# Antibody Fv designs against an RCK C-terminal domain-containing protein

Target, from an Actinomycetes bacterium: MAVTLLSPTAGGILEDLIDPSKGLEVVERPVRDDEIGTAPTALTEHGNLVLSIKRDGLNHRFDSLDITLLERGDTLVVIRHRPEGTS

Starting Fv: VH: EVQLVESGGGLVQPGGSLRLSCAASGFTLNNNYQHWVRQAPGKGLEWVSAIGSSSRSTYYADSVKGRFTISRDNSKNTLYLQMNSLRAEDTAVYYCARPIKSEHVPRHALAVWGQGTLVTVSS VL: DIQMTQSPSSLSASVGDRVTITCQASQDILLLLNWYQQKPGKAPKLLIYDASKLQTGVPSRFSGSGSGTDFTFTISSLQPEDIATYYCQQAARLPWTFGQGTKVEIK

In silico complex, binder last:
């Protein structure tokens, strides 16, 4: 609500995240084996916008200078395109 | 200010072993990644290995995997590289390198380097 | 693995000349690219991180630009102390990889 009044574009993006028909979702998932050793920001090219990383019980924002690479045991919070049909 | 000093290099025959050390001094070192990077004579830089905040966070280049082991002793501020089954192509200057703690420079930028230690593998 | 290709492998220029080095990644690395200077007999020194950001204490004649797969490193006015080999390095995914280096000399 307040974001929409101050920035209609930002408000529209937030509404798309909430609306399940818009094809975006926020998920919490473990890091995949093929993501280990990758910088969190580099996952963006594969359609995963990382919001945070949970490691050893601590949450780290995507802009944390303390997270260099994804590690086994990490849990990610990502925005991604909602899967449709088989892939 | 953080300083890194490598030691343990030398001449060794193929199949032999060496243990490199990298002693750190200066500002308190946190649990960031520490790296080994090597440079064969007249050649470019090659990343070799990294160790993160936990012992399970070790990484190796394919060329050394299974032969080299990275480890760290935080009580001594010292990084190690155990090199076994050495080959002629392992001949290089070995540098330890790491990031610094900064609000600007990211941990994937190697801001601090030692002067290197030469490993020569020759019959 | 991500391959990094630098060009040229060597160059010779006069003091005061503008020097340009390019670096190409085999896949998209966003802005996760660093530049290092290595003088003969010395360890590498970080000059530029995240494609364009200058490390503390590095002269402003050094600059970097680019994103994705194509990156450029520039010395705006070459000085005698800039004789060195320059390396790009991707930090997007282990193994971190370096370009093969560009040797810069004064003619």
């Amino acid at each position: 609500m307040a974001v929409t009044l101050l920035s209609p574009t930002a408000g529209g993006i937030l509404e798309d995240l909430i609306d399940p028909s818009k094809g975006l979702e926020v998920v919490e998932r473990p890091v995949r084996d093929d993501e280990i050793g990758t910088a969190p920001t580099a996952l963006t090219e594969h359609g995963n916008l990382v919001l945070s990383i949970k490691r050893d019980g601590l949450n780290h924002r995507f802009d944390s200078l303390d997270i260099t690479l994804l590690e086994r045991g990490d849990t990610l919070v990502v925005i991604r395109h909602r899967p449709e049909g088989t892939s | 200010e953080v300083q890194l000093v490598e030691s343990g290099g030398g001449l060794v025959q193929p199949g032999g072993s060496l243990r490199l050390s990298c002693a750190a001094s200066g500002f308190t070192l946190n649990n960031n990644y520490q790296h080994w990077v090597r440079q064969a004579p007249g050649k470019g830089l090659e990343w070799v290995s990294a160790i993160g905040s936990s012992s399970r966070s070790t990484y190796y280049a394919d060329s050394v995997k299974g032969r080299f082991t990275i480890s760290r002793d935080n009580s001594k501020n010292t990084l190690y590289l155990q090199m076994n089954s050495l080959r002629a192509e392992d001949t290089a200057v070995y540098y330890c390198a790491r990031p610094i703690k900064s609000e600007h420079v990211p941990r994937h930028a190697l801001a601090v380097w030692g002067q290197g230690t030469l490993v020569t593998v020759s019959s | 693995d991500i391959q990094m290709t630098q060009s040229p492998s060597s160059l010779s220029a006069s003091v005061g000349d503008r020097v340009t080095i390019t670096c190409q990644a085999s896949q998209d690395i966003l802005l996760l690219l660093n530049w290092y200077q290595q003088k003969p007999g010395k360890a590498p020194k970080l000059l530029i991180y995240d494609a364009s950001k200058l490390q503390t204490g590095v002269p402003s004649r050094f600059s970097g630009s680019g994103s994705g797969t194509d990156f450029t490193f520039t010395i705006s006015s070459l000085q005698p102390e800039d004789i060195a080999t320059y390396y790009c390095q991707q930090a997007a995914r282990l193994p971190w990889t370096f370009g093969q280096g560009t040797k810069v000399e004064i003619k």

The site consisted mainly of two loop-rich stretches of the target, Asp34 to Glu45 and Phe62 to Glu71. At the start, the light chain (LC) met the first, with backbone hydrogen bonds from LC Ala92 to target Ala39 and from LC Leu94 to target Gly37. The heavy chain (HC) lay along the second.

Every structure and binding outcome here was computed, and nothing was measured. Binder residues are marked HC or LC and numbered sequentially along each chain; unmarked residues belong to the target. The parent sequence means the best design up to that point.

## HC Val105 to Arg, HC Arg107 to Thr and HC His108 to Asn

In CDR-H3, HC Val105 had no stable contact and HC His108 only grazed Thr68. HC Arg107 lay against Leu65 and Thr68 and hydrogen-bonded to the Leu65 backbone. In terms of predicted binding, these mutations made the design superior to the start, and it became the parent sequence.

HC Asn108 hydrogen-bonded to the side chain and backbone of Thr68 and packed against Thr68 and Leu69, while HC Arg105 and HC Thr107 made only glancing contacts. HC Tyr33 and HC Tyr59 gained hydrogen bonds to the backbones of Leu69 and Leu70, respectively. A short amide, able to donate and accept, plausibly suited this loop, although its contribution was not isolated.

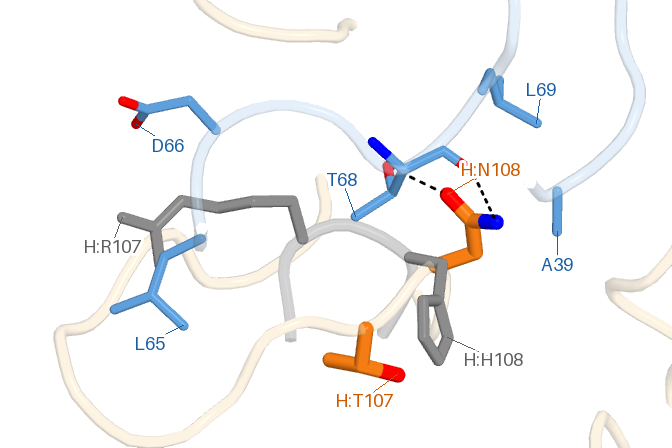
HC His108 to Asn and HC Arg107 to Thr near target Leu65, Thr68 and Leu69, with old side chains gray, new ones orange and target residues blue. In every panel, a dashed line is a polar contact in that particular model; the text goes by what most predictions agree on, which may be fewer bonds.

## HC Ser53 to Arg and LC Arg93 to Lys

HC Ser53, in CDR-H2, hydrogen-bonded to Arg55 and Glu71. LC Arg93, in CDR-L3, bonded to His46 and the Asp34 backbone. Here the mutations raised predicted binding, and both were carried forward.

LC Lys93 kept the Asp34 bond and exchanged His46 for a hydrogen bond and packing with Thr38. HC Arg53 found no stable partner. The slimmer lysine may have fitted better beside Thr38, but the contacts did not clearly explain the gain.

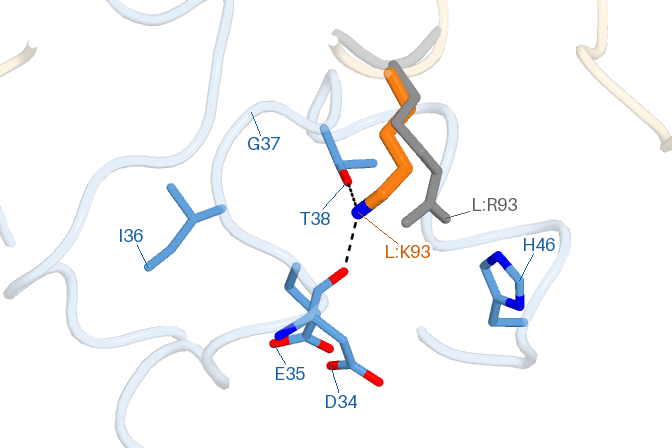
LC Arg93 to Lys beside target Asp34, Thr38 and His46.

## HC Thr107 to Leu, HC Asn108 to Ser and LC Leu94 to Ile

HC Thr107 brushed Thr68, HC Asn108 hydrogen-bonded to it, and LC Leu94 rested on Gly37 and Leu69. Predicted binding under these mutations was severely impaired, so the parent sequence stayed.

HC Leu107 and LC Ile94 reproduced their predecessors' contacts, but HC Ser108 scarcely reached Thr68. Serine was probably too short to replace the amide's hydrogen bonds, though the branching of LC Ile94 could also have mattered.

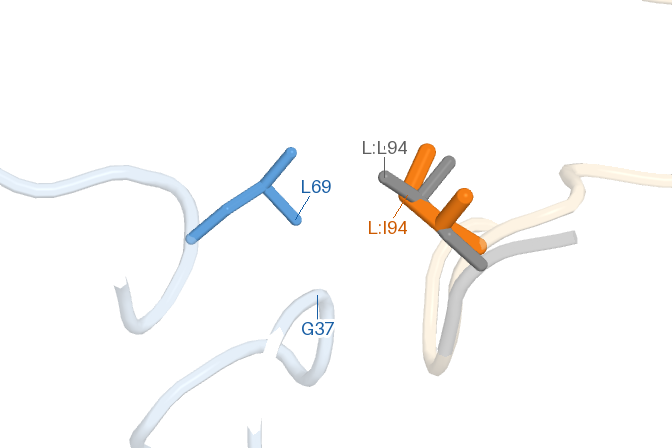
LC Leu94 to Ile beside target Gly37 and Leu69.

## HC Ser57 to Ala and HC Pro99 to His

HC Ser57 packed against and hydrogen-bonded to Glu71, while HC Pro99, at the base of CDR-H3, had no lasting contact. Predicted binding improved over the parent sequence, and this design replaced it.

HC Ala57 kept the packing without the hydrogen bond, and HC His99 lightly touched Thr68 and Leu69. Elsewhere, HC Arg53 formed a salt bridge with Asp66, HC Pro106 traded Leu65 for Asp63, and LC Trp96 reached Leu69, although LC Lys93 lost its Thr38 hydrogen bond. The benefit may have come from this resettling of the loops.

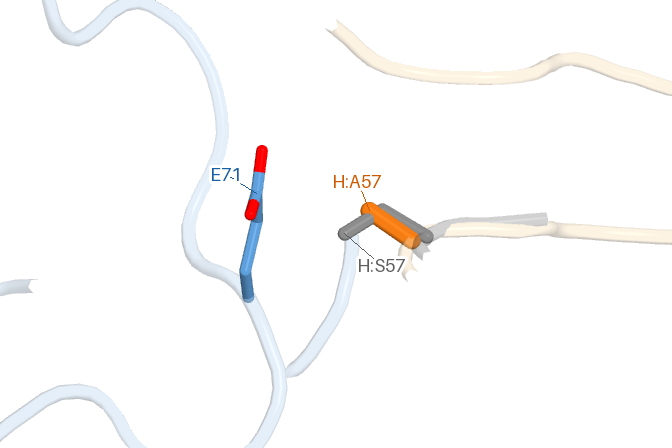
HC Ser57 to Ala beside target Glu71.

## HC Asn108 to His and LC Lys93 to Arg

These mutations restored two starting residues, replacing HC Asn108, which held Thr68, and LC Lys93, which met Asp34 and Thr38. The computed result was much weaker binding, and neither was kept.

LC Arg93 made the same contacts as lysine. HC His108 packed against Ala39 and Thr68 without hydrogen bonding, and LC Trp96 lost Leu69. Histidine was the likelier cause, since its ring apparently could not reproduce the amide's geometry.

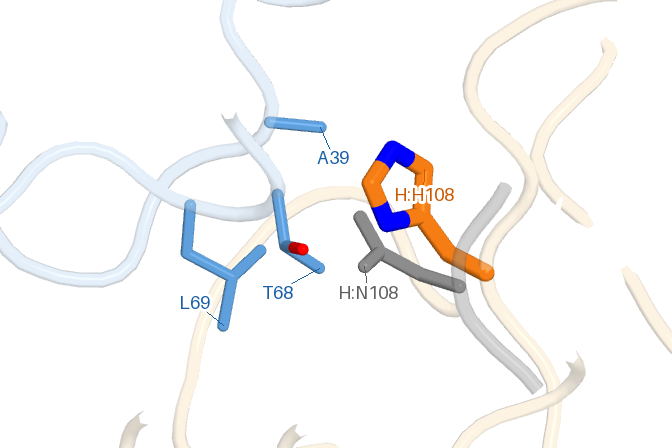
HC Asn108 to His near target Ala39, Thr68 and Leu69.

## HC His99 to Tyr and HC Asn108 to Leu

Both original residues faced Thr68 and Leu69, HC His99 loosely and HC Asn108 closely. When binding was modelled, the result was a large loss relative to the parent sequence.

HC Tyr99 had no stable contact. HC Leu108 still packed on both target residues, but its hydrocarbon side chain could not hydrogen-bond. HC Tyr33 also lost its bond to the Leu69 backbone. Filling the space at HC position 108 seemed insufficient without polar groups.

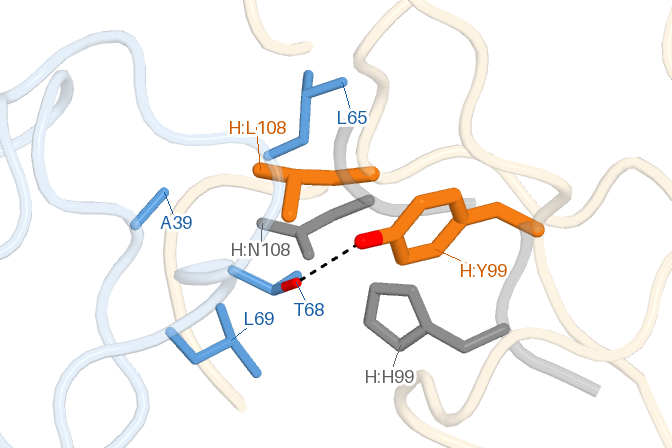
HC Asn108 to Leu and HC His99 to Tyr near target Thr68 and Leu69.

## HC Tyr59 to Thr, HC Arg105 to Asn and LC Lys93 to Tyr

HC Tyr59 linked the two target stretches, packing on Ile36 and bonding to the Leu70 backbone. HC Arg105 grazed Leu65, and LC Lys93 bonded to the Asp34 backbone. For predicted binding, these mutations left the design far inferior to the parent sequence.

HC Thr59 lost steady contact, presumably for lack of reach, and HC Asn105 remained peripheral. LC Tyr93 packed on Thr38 and Ala42 and bonded to His46 instead of Asp34. The salt bridge to Asp66 also disappeared. The new aromatic contacts apparently did not offset these losses.

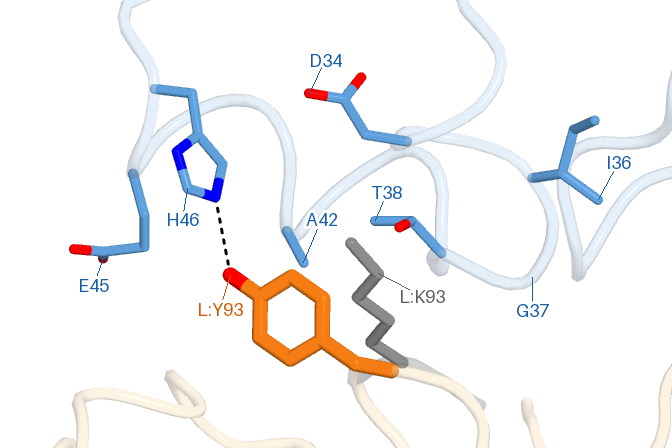
LC Lys93 to Tyr among target Asp34, Thr38, Ala42 and His46.

## HC Tyr59 to Val, HC Pro106 to Ile and LC Leu94 to Phe

HC Tyr59 touched Ile36 and Leu70, HC Pro106 lay against Asp63 and Thr68, and LC Leu94 met Gly37 and Leu69. Here the mutations sharply lowered predicted binding and were discarded.

The complex was too uncertain for contacts to be read. All three replacements were hydrophobic, so shape and the missing tyrosine hydroxyl may have mattered, but no single cause could be assigned.

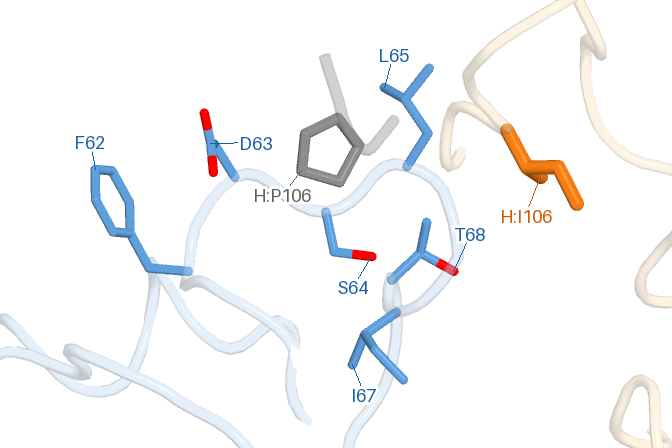
HC Pro106 to Ile, laid onto the parent's pose, near target Asp63, Leu65 and Thr68.

## HC Arg53 to Gly, HC Ser102 to Thr and LC Leu94 to Arg

HC Arg53 paired with Asp66, HC Ser102 brushed Leu65, and LC Leu94 packed on Gly37 and Leu69. Expected binding under these mutations was greatly impaired, and the parent sequence was retained.

No reliable binding arrangement emerged. Glycine removed the salt-bridging side chain, while LC Arg94 brought a charge to a position that had made nonpolar contacts. Either could have been costly.

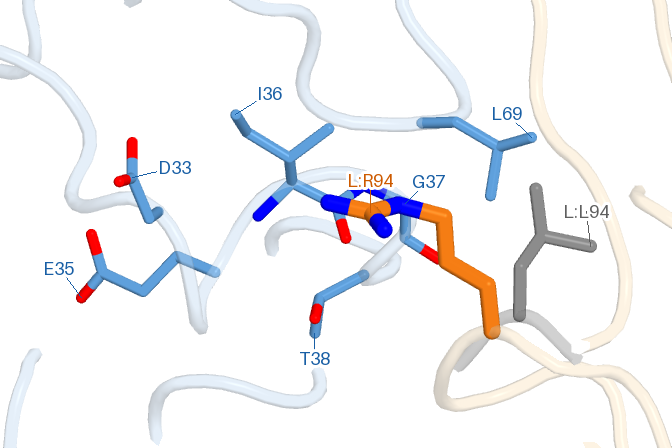
LC Leu94 to Arg, laid onto the parent's pose, near target Ile36, Gly37 and Leu69.

## HC Glu103 to Phe and LC Leu94 to Ser

HC Glu103 had only slight contact with Leu65, whereas LC Leu94 sat against both target stretches. Predicted binding deteriorated greatly versus the parent sequence.

The Fv could not be placed with confidence. A small polar serine probably could not cover Leu69 as leucine had, though an effect of HC Phe103 on CDR-H3 was not excluded.

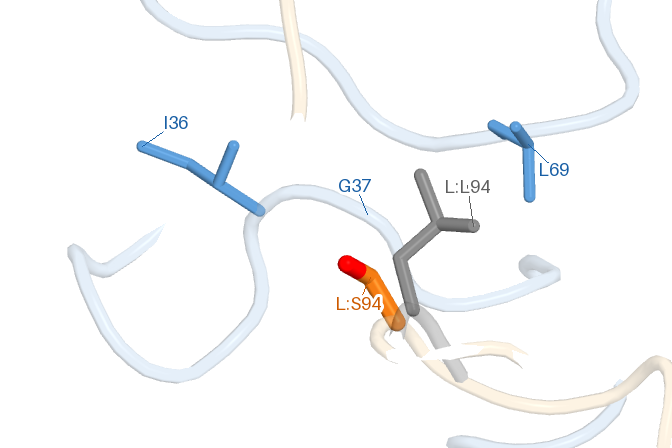
LC Leu94 to Ser, laid onto the parent's pose, near target Ile36, Gly37 and Leu69.

## HC Tyr33 to Gln and LC Ala92 to Ser

HC Tyr33, in CDR-H1, packed on Leu69 and hydrogen-bonded to its backbone and to Glu71. LC Ala92 bonded to Ala39 through the backbone. Computed for this pair was far weaker binding, and it was dropped.

LC Ser92 kept the backbone bond. HC Gln33 still touched Leu69 and bonded to Thr68, but lost the tyrosine's hydrogen bonds, and LC Trp96 left Leu69. The flexible amide seemed a poor substitute for a rigid ring carrying a hydroxyl.

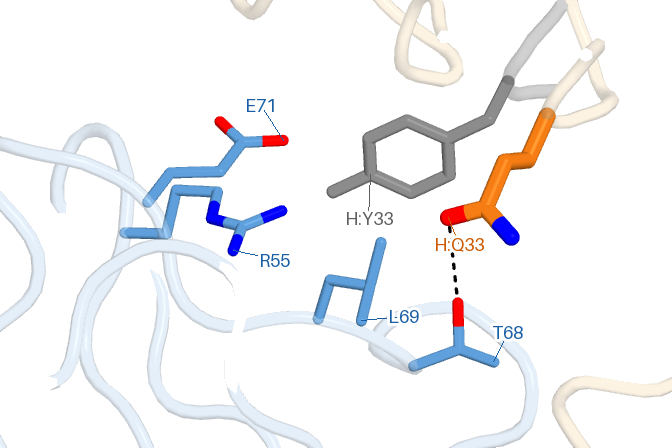
HC Tyr33 to Gln near target Thr68, Leu69 and Glu71.

## HC Ala57 to Tyr and HC Pro106 to Leu

HC Ala57 rested on Glu71, and HC Pro106 on Asp63 and Thr68. Modelling this design showed a steep loss of binding relative to the parent sequence.

HC Tyr57 added no new partner. HC Leu106 only skimmed Leu65, Asp66 and Thr68, and LC Trp96 lost Leu69. Proline's ring may have held CDR-H3 in a close-fitting shape, although the bulk of HC Tyr57 could have contributed to the loss.

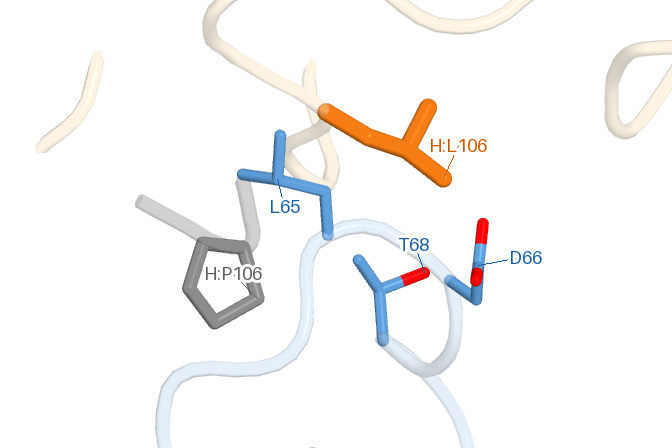
HC Pro106 to Leu near target Leu65, Asp66 and Thr68, with the parent laid onto the new pose.

## HC Arg53 to Lys and LC Leu30 to Phe

HC Arg53 packed against Asp66 and paired with its charge, while LC Leu30, in CDR-L1, lay on Thr41. In predicted binding, the mutations left the design on par with the parent sequence, which was kept.

HC Lys53 preserved the salt bridge, and LC Phe30 still packed on Thr41. A positive charge and a hydrophobic surface, respectively, appeared sufficient.

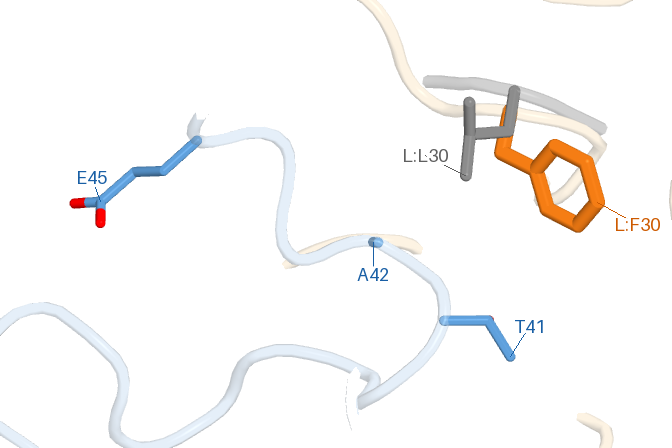
LC Leu30 to Phe near target Thr41, Ala42 and Glu45.

## HC Pro106 to Ala, LC Leu30 to Arg and LC Leu94 to Pro

HC Pro106 packed on Asp63 and Thr68, LC Leu30 on Thr41, and LC Leu94 on Leu69 and its backbone partner Gly37. Here the mutations lowered predicted binding drastically and were not adopted.

The model gave no trustworthy interface. Proline lacks a backbone NH, so LC Pro94 may have disrupted the pairing with Gly37, but the other mutations also replaced packing residues.

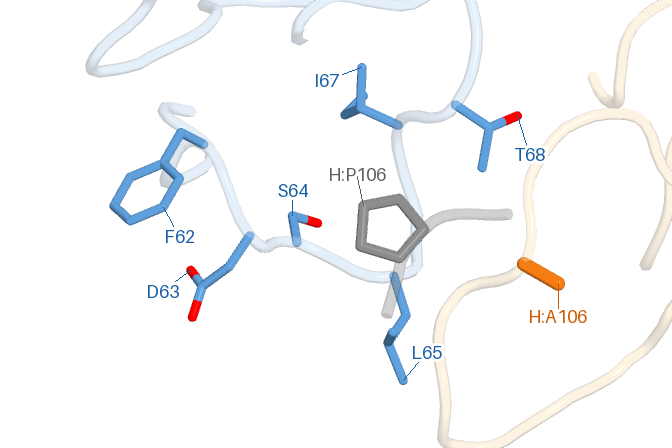
HC Pro106 to Ala, laid onto the parent's pose, near target Asp63, Leu65 and Thr68.

## HC Asn108 to Arg, LC Ala91 to Tyr and LC Ala92 to Phe

HC Asn108 held Thr68 and Leu69, LC Ala91 grazed Ala39, and LC Ala92 bonded to the Ala39 backbone. Predicted binding under these mutations was heavily impaired, leaving the parent sequence in place.

HC Arg108 reached the Phe62 backbone and abandoned Thr68. LC Tyr91 packed on Ala39, and LC Phe92 kept its backbone bond while adding Ala42 and Glu45. However, HC Tyr59 lost Ile36 and LC Lys93 lost Asp34. The added bulk probably displaced more useful contacts than it created.

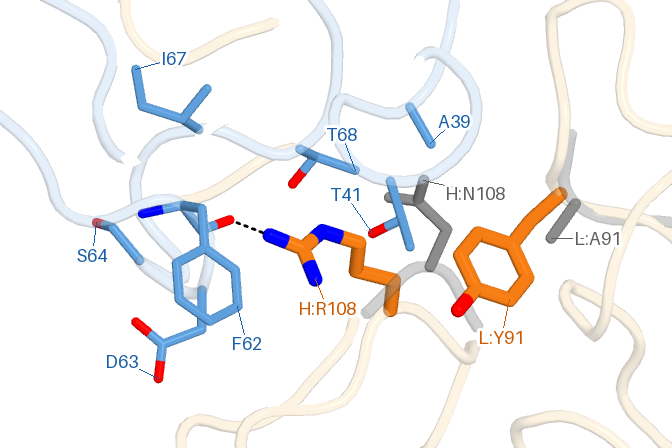
HC Asn108 to Arg and LC Ala91 to Tyr near target Ala39, Phe62 and Thr68, with the parent laid onto the new pose.

## What the target favored

The best design overall carried HC Arg53, HC Ala57, HC His99, HC Arg105, HC Thr107, HC Asn108 and LC Lys93. It was predicted to bind far better than the start, with moderate confidence in its interface.

Its sequence: VH: EVQLVESGGGLVQPGGSLRLSCAASGFTLNNNYQHWVRQAPGKGLEWVSAIGRSSRATYYADSVKGRFTISRDNSKNTLYLQMNSLRAEDTAVYYCARHIKSEHRPTNALAVWGQGTLVTVSS VL: DIQMTQSPSSLSASVGDRVTITCQASQDILLLLNWYQQKPGKAPKLLIYDASKLQTGVPSRFSGSGSGTDFTFTISSLQPEDIATYYCQQAAKLPWTFGQGTKVEIK

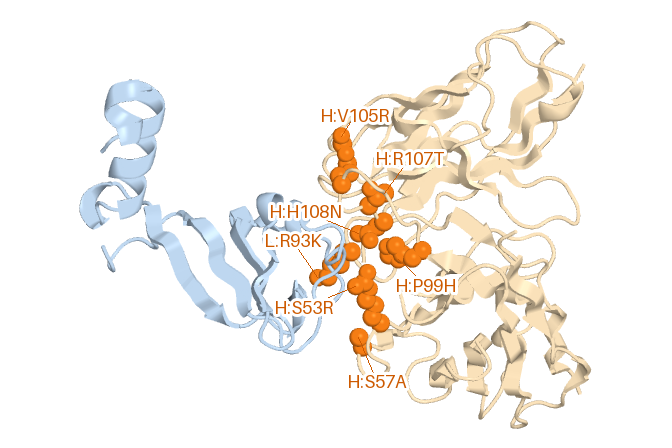
The final complex, with the target pale blue, the binder pale orange and side chains that differ from the start as orange spheres.

The predictions favored polar groups placed precisely along target Thr68 to Glu71: a short amide at HC position 108, and tyrosines at HC positions 33 and 59 that combined packing with hydrogen bonds to the target backbone. They also favored proline at HC position 106, against Asp63 and Thr68, and leucine at LC position 94, which covered Leu69 alongside LC Trp96. Every design that replaced HC Tyr33, HC Tyr59, HC Pro106, HC Asn108 or LC Leu94 fared far worse, although always with other mutations present.

At the edges, the models accepted arginine or lysine at HC position 53 opposite Asp66, and leucine or phenylalanine at LC position 30 over Thr41. Alanine sufficed at HC position 57, and LC Lys93 reached the Asp34 backbone. The predictions argued against disturbing the CDR-L3 backbone pairing with Gly37 and Ala39, and against trading the hydrogen bonds to Thr68 for bulk or hydrophobic contact.